# Nanobody substitutions against a cytochrome b5 heme-binding domain protein

The target was a eukaryotic protein containing a cytochrome b5 heme-binding domain, and the sequence used may cover only one domain. Its site combined an N-terminal loop, the face of a helix near the C-terminus and a neighbouring patch of tyrosines.

Target sequence: MSDKFQPKTAVQLDPPRDDPITIEELSKYDGEQSDKMYIAIKGTIFDVSHNIKAYGIGKGYHVLVGRDASRALGKSSLKPEDTDLAVSWDYSVLDERQLKVLDDWFTFFSNRYNIVGKVSNIPSTSSAAKN

Starting nanobody: QVQLVESGGGLVQAGGSLRLSCTASGRTDGTNVMAWFRQAPGKERDRVSAILLLGDDTWYHDSVKGRFTISRDNAKNTVYLQMNSLKPEDTAVYYCAAHLRPTLGRAEEYDYWGQGTQVTVSS

Modelled complex:
């Protein structure tokens, strides 16, 4: 069995919740407008509020909070073009290797943080097909 | 495009301490894990410790838990391995390595490697 990173303390997770949360509502859970800090990955919303060391105001990964961070995590990039609220959800730009990185992050978060909802209004790319 | 440079190895008596450093240079984008491996003569290269750069999650091989501590200095792009209570069995070449995926990974999955630094614990 392959080894995995283990949390510093034992983690007890609540049953996942699937409450619908819009992108606009999600953006308020940023540790500034709310005491809560949420990050979404592939539309699944994780409560990262207790990890102030990584995600708190002024910390290096705070830029991911309040949004779906799929692009940034898949690209391993904290640059504004990958973290901006308007684009951070759009992981369609990832190649196969980057998708594996994104899936690894999803697994990592799933083992450490409570799932508190789903993003309800992720924009879709219009295709030639209608209806 | 990433270079890793180790330092801090040497000769020490059993029970002593050493601190290894690994400084990353070049483009470190996309690197998610830094790890220390060691290889003793006639043995496979074994992962000793690793740190996930997001949030500083750590991992230790059972043989070093409680004696070794991995940490990093964000400002210097440097990862440390503090090695205490050293034993002759810790004698090896220690390698710093970097991995693109946020997983521990086996040695062949690590993309970048330092040249290694010798640690010798006298019996």

All structures and effects on binding were computed rather than measured, with each outcome reflecting a model's assessment of the predicted interface. Numbering is sequential along each chain and follows no antibody scheme.

At the start, nanobody Val33, Ala50, Leu52 and Trp59 surrounded target Phe5, while nanobody Asp57 and Arg101 formed salt bridges with target Arg112 and Asp104, respectively. Every substitution was in the nanobody. Each variant was built on and compared with the template, the best design so far, which changed only after a predicted improvement.

## Leu52→Asn

Leu52→Asn was predicted to impair binding. This CDR2 leucine had rested against target Phe5, Trp105 and Phe108, and the variant could not be placed reliably on the target. A polar amide was probably a poor match for that aromatic cluster.

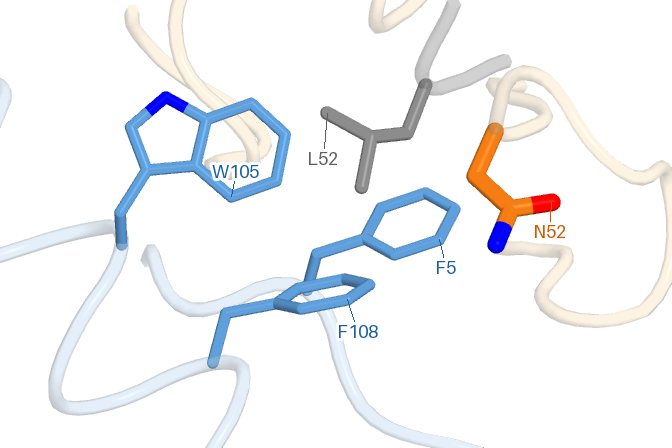
Leu52→Asn beside target Phe5, Trp105 and Phe108, with the old side chain gray, the new one orange and target residues blue. The close-ups each come from a single predicted structure, whose polar contacts are dashed; only those that persist from model to model count as bonds in the text.

## Asn32→Gln + Thr103→Gly

Computed binding went down with Asn32→Gln + Thr103→Gly. In CDR1, the longer glutamine stayed against target Trp105 but lost the hydrogen bond to target Ser76. In CDR3, glycine gave up threonine's packing against target Asp104. New CDR2 contacts with target Ser2 and Gln6 evidently did not compensate.

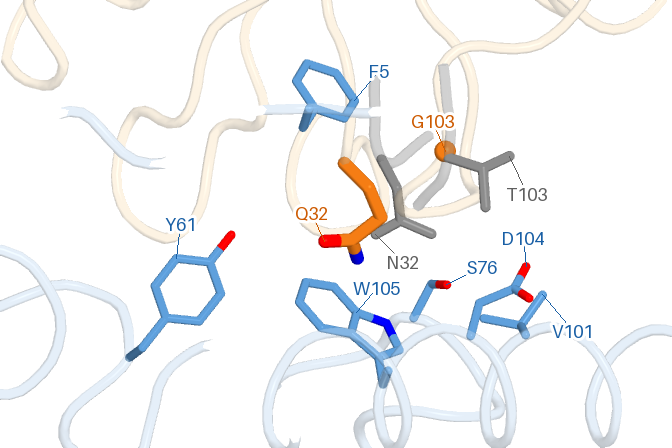
Asn32→Gln + Thr103→Gly near target Ser76, Asp104 and Trp105.

## Leu104→Asp

Leu104→Asp was expected to reduce affinity. The CDR3 leucine had lain along target Asp3, Lys4 and Phe5, and no dependable complex emerged with aspartate. The substitution removed hydrophobic surface and may have brought a repelling charge near target Asp3.

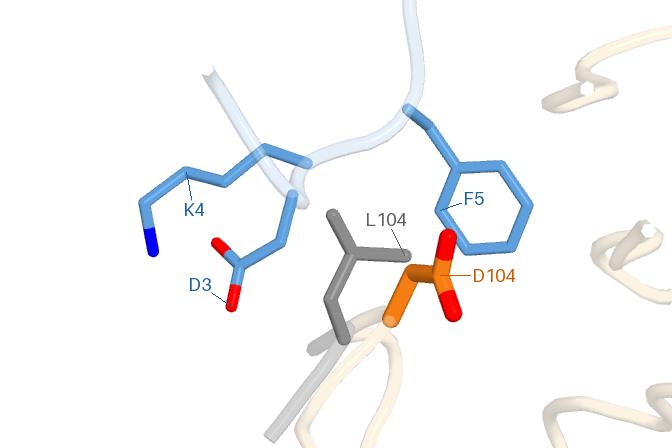
Leu104→Asp with target Asp3, Lys4 and Phe5.

## Thr58→Met

Thr58→Met left predicted binding about the same and was not kept. This CDR2 threonine only grazed target Phe5, and methionine merely brushed target Phe5 and Lys8, suggesting a peripheral side chain.

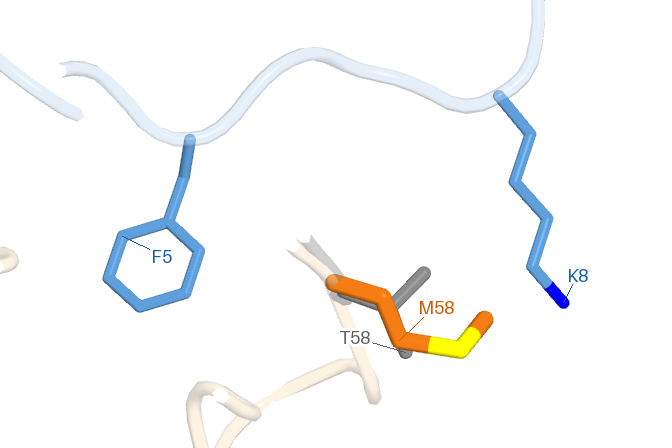
Thr58→Met beside target Phe5 and Lys8.

## Val33→His + Leu54→Val + Leu104→Tyr

Together, Val33→His + Leu54→Val + Leu104→Tyr were predicted to impair binding. Nanobody Val33 and Leu104 had both touched target Phe5, while Leu54 in CDR2 had reached target Tyr55, Tyr61 and Trp105. The variant's placement was uncertain. Crowding around Phe5 or valine's shorter reach could have contributed, but neither was isolated.

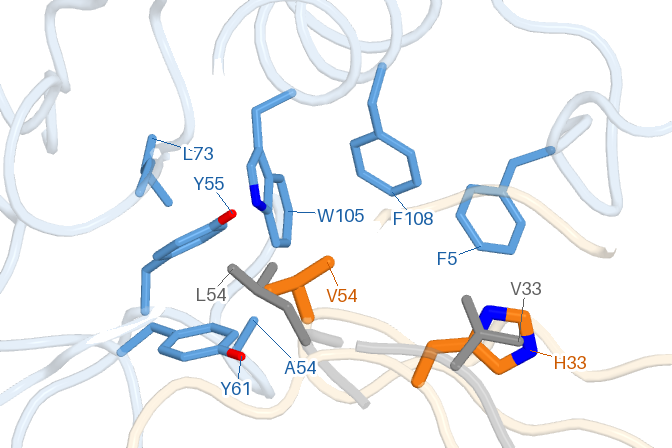
Leu54→Val + Val33→His among target Phe5, Tyr55, Tyr61 and Trp105.

## Arg101→Gln + Pro102→Arg

Computed binding fell sharply with Arg101→Gln + Pro102→Arg. In the template's CDR3, Arg101 paired with target Asp104, and Pro102 sat against target Asp104 and Trp105. No convincing complex was predicted, perhaps because the charge pair was removed just as a bulky, charged residue arrived beside the tryptophan.

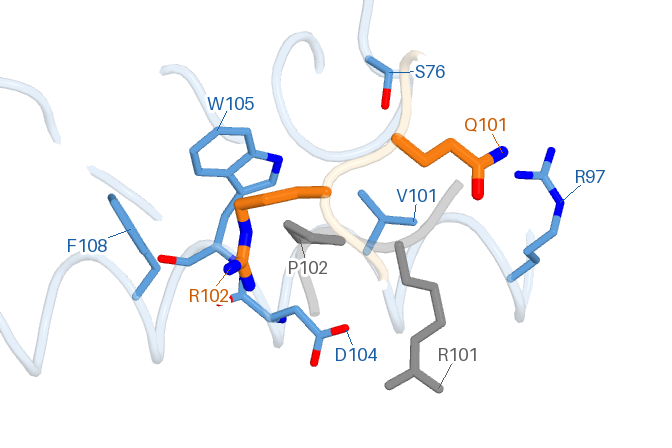
Arg101→Gln + Pro102→Arg near target Val101, Asp104 and Trp105.

## Arg101→Asn + Thr103→Tyr + Leu104→Tyr

Arg101→Asn + Thr103→Tyr + Leu104→Tyr was expected to reduce affinity. Nanobody Asn101 touched target Val101 in place of the salt bridge, and Tyr103 preserved packing against target Asp104. Nanobody Tyr104 had no stable hold on the target's N-terminal loop. Losing either the bridge or the loop contact could explain the decline.

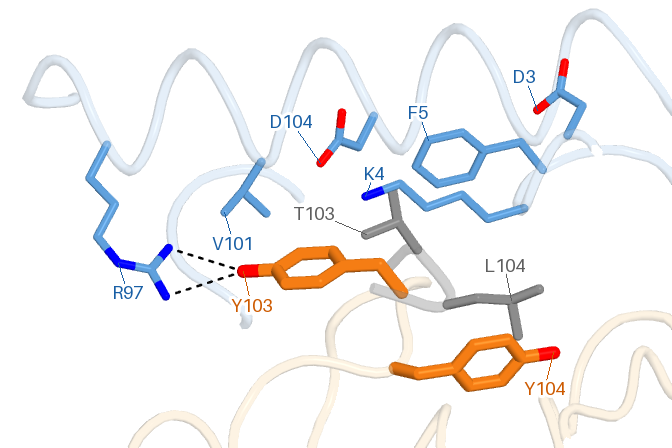
Thr103→Tyr + Leu104→Tyr with target Asp3, Lys4, Phe5 and Asp104.

## Leu54→Pro + Leu104→Ile

Leu54→Pro + Leu104→Ile was predicted to improve binding, and this variant became the template. Ile104 kept leucine's packing and added a backbone-to-backbone hydrogen bond with target Asp3, possibly because β-branched residues favor an extended chain. Pro54 still met target Tyr61 and Trp105, but lost contact with target Tyr55 and the hydrogen bond to Tyr61. Elsewhere, nanobody Asp111 gained a salt bridge with target Arg97. Neither substitution was tested alone.

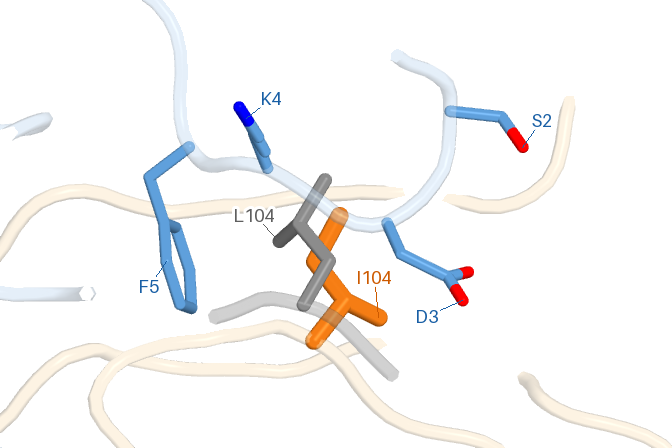
Leu104→Ile alongside target Ser2, Asp3, Lys4 and Phe5.

## Asp57→Glu

With Asp57→Glu, computed binding went down. Both acids at this CDR2 position lay against target Phe5 and Phe108 and paired with target Arg112, so the contacts did not explain the difference.

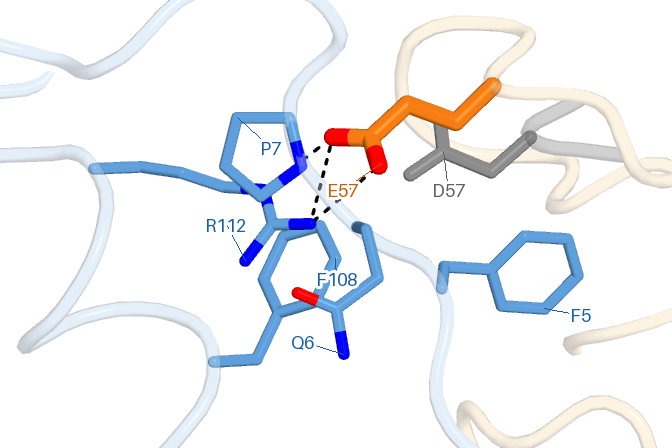
Asp57→Glu near target Phe5, Phe108 and Arg112.

## Asn32→Met

Reduced affinity was expected from Asn32→Met. Methionine touched target Tyr61 and Trp105 but did not replace the hydrogen bond to target Ser76. The nanobody also shifted: CDR2 gained contacts with the target's N-terminal loop but lost some with the helix, and Ile104 lost its backbone bond to target Asp3.

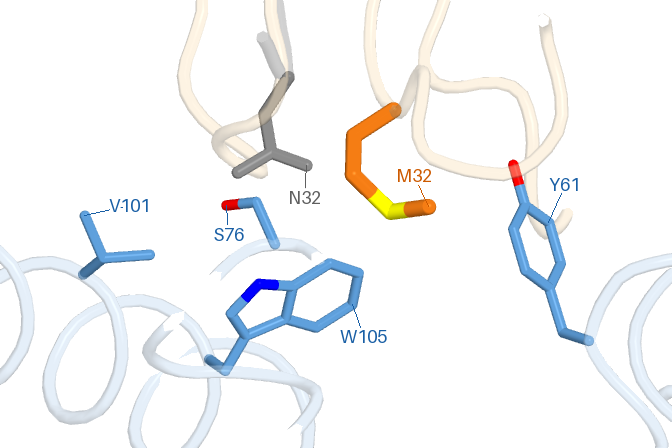
Asn32→Met with target Tyr61, Ser76 and Trp105.

## Leu52→Phe + Thr58→Val

Leu52→Phe + Thr58→Val was predicted to impair binding severely. Leu52 had fitted among target Phe5, Trp105 and Phe108, whereas Thr58 hardly reached the target. The variant had no reliable binding orientation. Overfilling the aromatic cluster was a plausible cause, although valine could also have contributed.

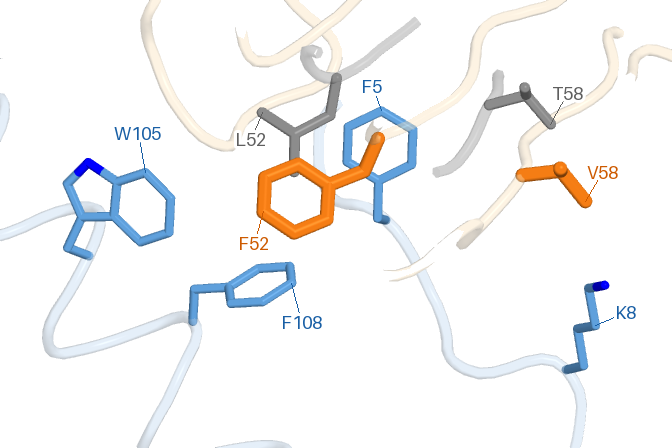
Leu52→Phe + Thr58→Val beside target Phe5, Lys8, Trp105 and Phe108.

## Pro102→Met

Computed binding went up with Pro102→Met, which was carried into the template. Methionine kept contact with target Asp104 and Trp105, reached target Phe108 instead of Val101, and made a backbone hydrogen bond to Asp104. The gain may have come from its flexible hydrophobic side chain and from the backbone NH that proline lacks. Nearby contacts rearranged, and nanobody Asn32 lost its bond to target Ser76, suggesting that this bond was dispensable.

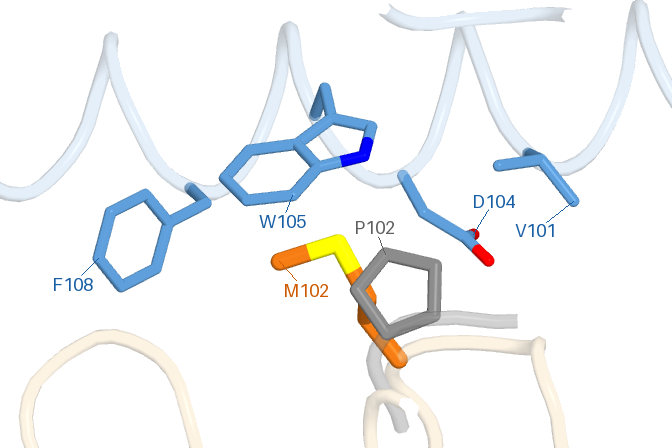
Pro102→Met against target Val101, Asp104, Trp105 and Phe108.

## Asp57→Pro

Asp57→Pro was expected to reduce affinity greatly. The aspartate had lain along target Phe5, Gln6 and Pro7 while pairing with target Arg112. Proline removed the charge and may have distorted CDR2, and the resulting complex could not be modelled with confidence.

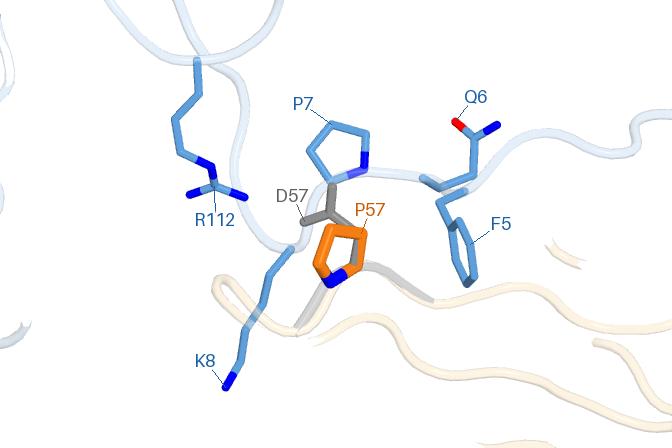
Asp57→Pro laid onto the template's pose, near target Phe5, Gln6, Pro7 and Arg112.

## Leu52→Met + Asp57→Ser + Leu100→Arg

A large drop in computed binding followed Leu52→Met + Asp57→Ser + Leu100→Arg. Leu52 had contacted target Phe5 and Phe108, Asp57 had bridged to target Arg112, and Leu100 in CDR3 had covered target Val101. With two hydrophobic contacts and a charge pair altered at once, and no trustworthy placement, the cause remained unresolved.

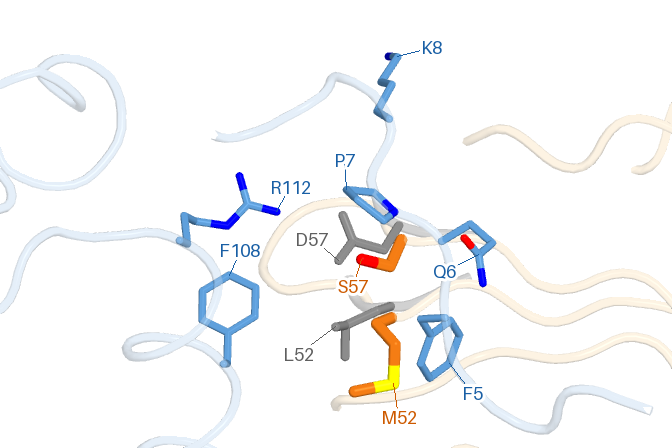
Asp57→Ser + Leu52→Met laid onto the template's pose, with target Phe5, Phe108 and Arg112.

## Pro54→Phe + Asp57→Glu + Thr58→Ala

Pro54→Phe + Asp57→Glu + Thr58→Ala was expected to enhance affinity, and all three substitutions entered the template. Proline had touched target Trp105 and Phe108, and phenylalanine extended this to target Ala54, Tyr55 and Tyr61. Glu57 retained the bridge to target Arg112, while Ala58 lost a backbone bond that Thr58 had made with target Gln6. Nanobody Gly55 and Ile104 gained backbone hydrogen bonds to target Lys8 and Asp3, respectively.

Broader aromatic packing was a plausible explanation, since Asp57→Glu alone had lowered computed binding in an earlier template. However, no variant isolated Phe54.

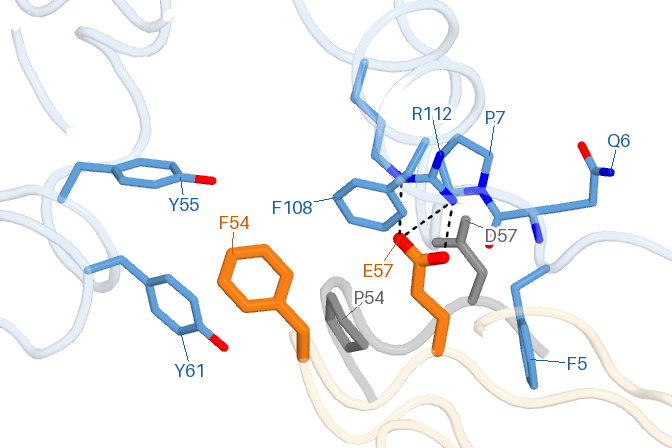
Pro54→Phe + Asp57→Glu among target Phe5, Tyr55, Tyr61, Phe108 and Arg112.

## Gly105→Tyr

Gly105→Tyr was predicted to impair binding heavily. Neither residue made a lasting target contact, so the contacts offered no explanation. Glycine may have allowed a CDR3 shape that a bulky residue could not adopt.

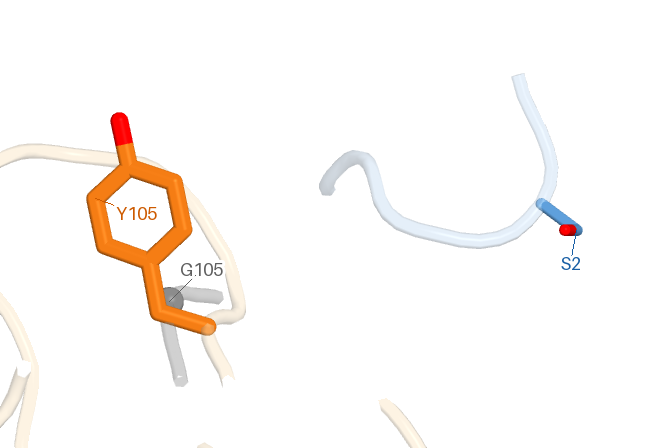
Gly105→Tyr with target Ser2.

## Ile51→Pro + Arg101→Lys + Thr103→Gln

Computed binding went down steeply with Ile51→Pro + Arg101→Lys + Thr103→Gln. Ile51 and Thr103 had only skimmed the target, while Arg101 had lain against target Lys100 and paired with target Asp104. The variant's position was unresolved. Proline may have disrupted the strand leading into CDR2, or lysine may have lacked arginine's geometry despite keeping its charge.

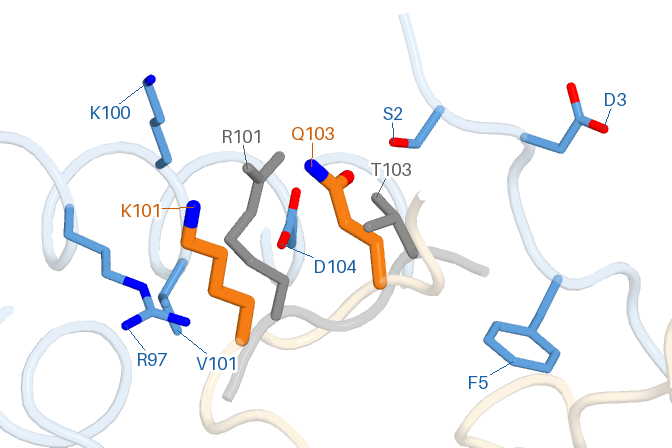
Arg101→Lys + Thr103→Gln laid onto the template's pose, near target Asp3, Phe5, Lys100 and Asp104.

## Asp111→Asn

Asp111→Asn was expected to leave affinity essentially unchanged and was not adopted. This CDR3 substitution removed the salt bridge to target Arg97, suggesting that the pair contributed little, as is common for charges exposed to water.

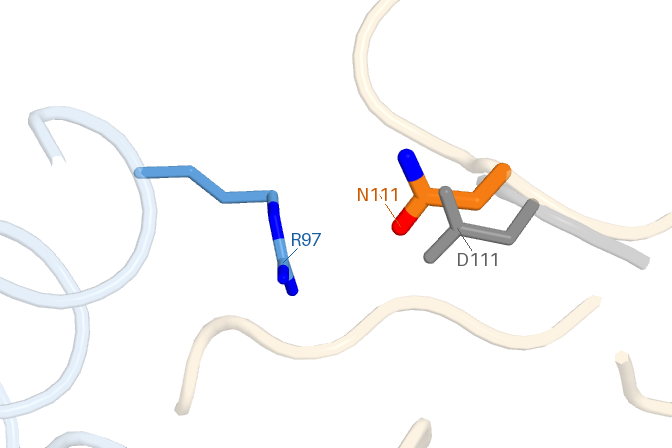
Asp111→Asn beside target Arg97.

## Leu54→Phe + Asp57→Glu + Thr58→Ala + Pro102→Met + Leu104→Ile

The best design differed from the start by these substitutions. Its predicted binding was far better, and its interface was modelled with confidence.

Final nanobody: QVQLVESGGGLVQAGGSLRLSCTASGRTDGTNVMAWFRQAPGKERDRVSAILLFGDEAWYHDSVKGRFTISRDNAKNTVYLQMNSLKPEDTAVYYCAAHLRMTIGRAEEYDYWGQGTQVTVSS

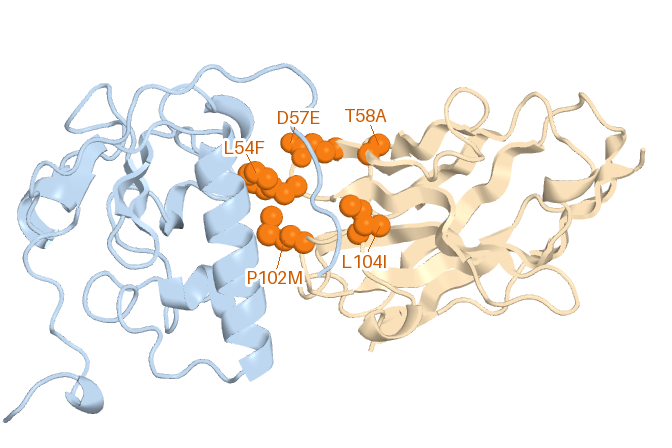
The final complex, with the target pale blue, the nanobody pale orange and side chains that differ from the start as orange spheres.

## What the predictions favored

The predictions favored hydrophobic coverage of the target's aromatic residues. Nanobody Val33, Ala50, Leu52 and Trp59 enclosed target Phe5, with Ile104 lying along the same loop. Nanobody Phe54 spanned the tyrosine patch, and both it and Met102 met target Trp105 and Phe108. Met102 was the only substitution to raise computed binding on its own.

Around this core, every improved design kept an acid at nanobody position 57 opposite target Arg112, and arginine at 101 opposite target Asp104, although that arginine was never replaced alone. Nanobody positions 58 and 111 appeared more tolerant.

The predictions argued against asparagine at nanobody position 52, aspartate at 104, proline at 57, methionine at 32 and tyrosine in place of Gly105. Aromatic residues at 52 and 104 also fared poorly, though only in combinations, leaving medium-sized aliphatic side chains as the favored choice at both.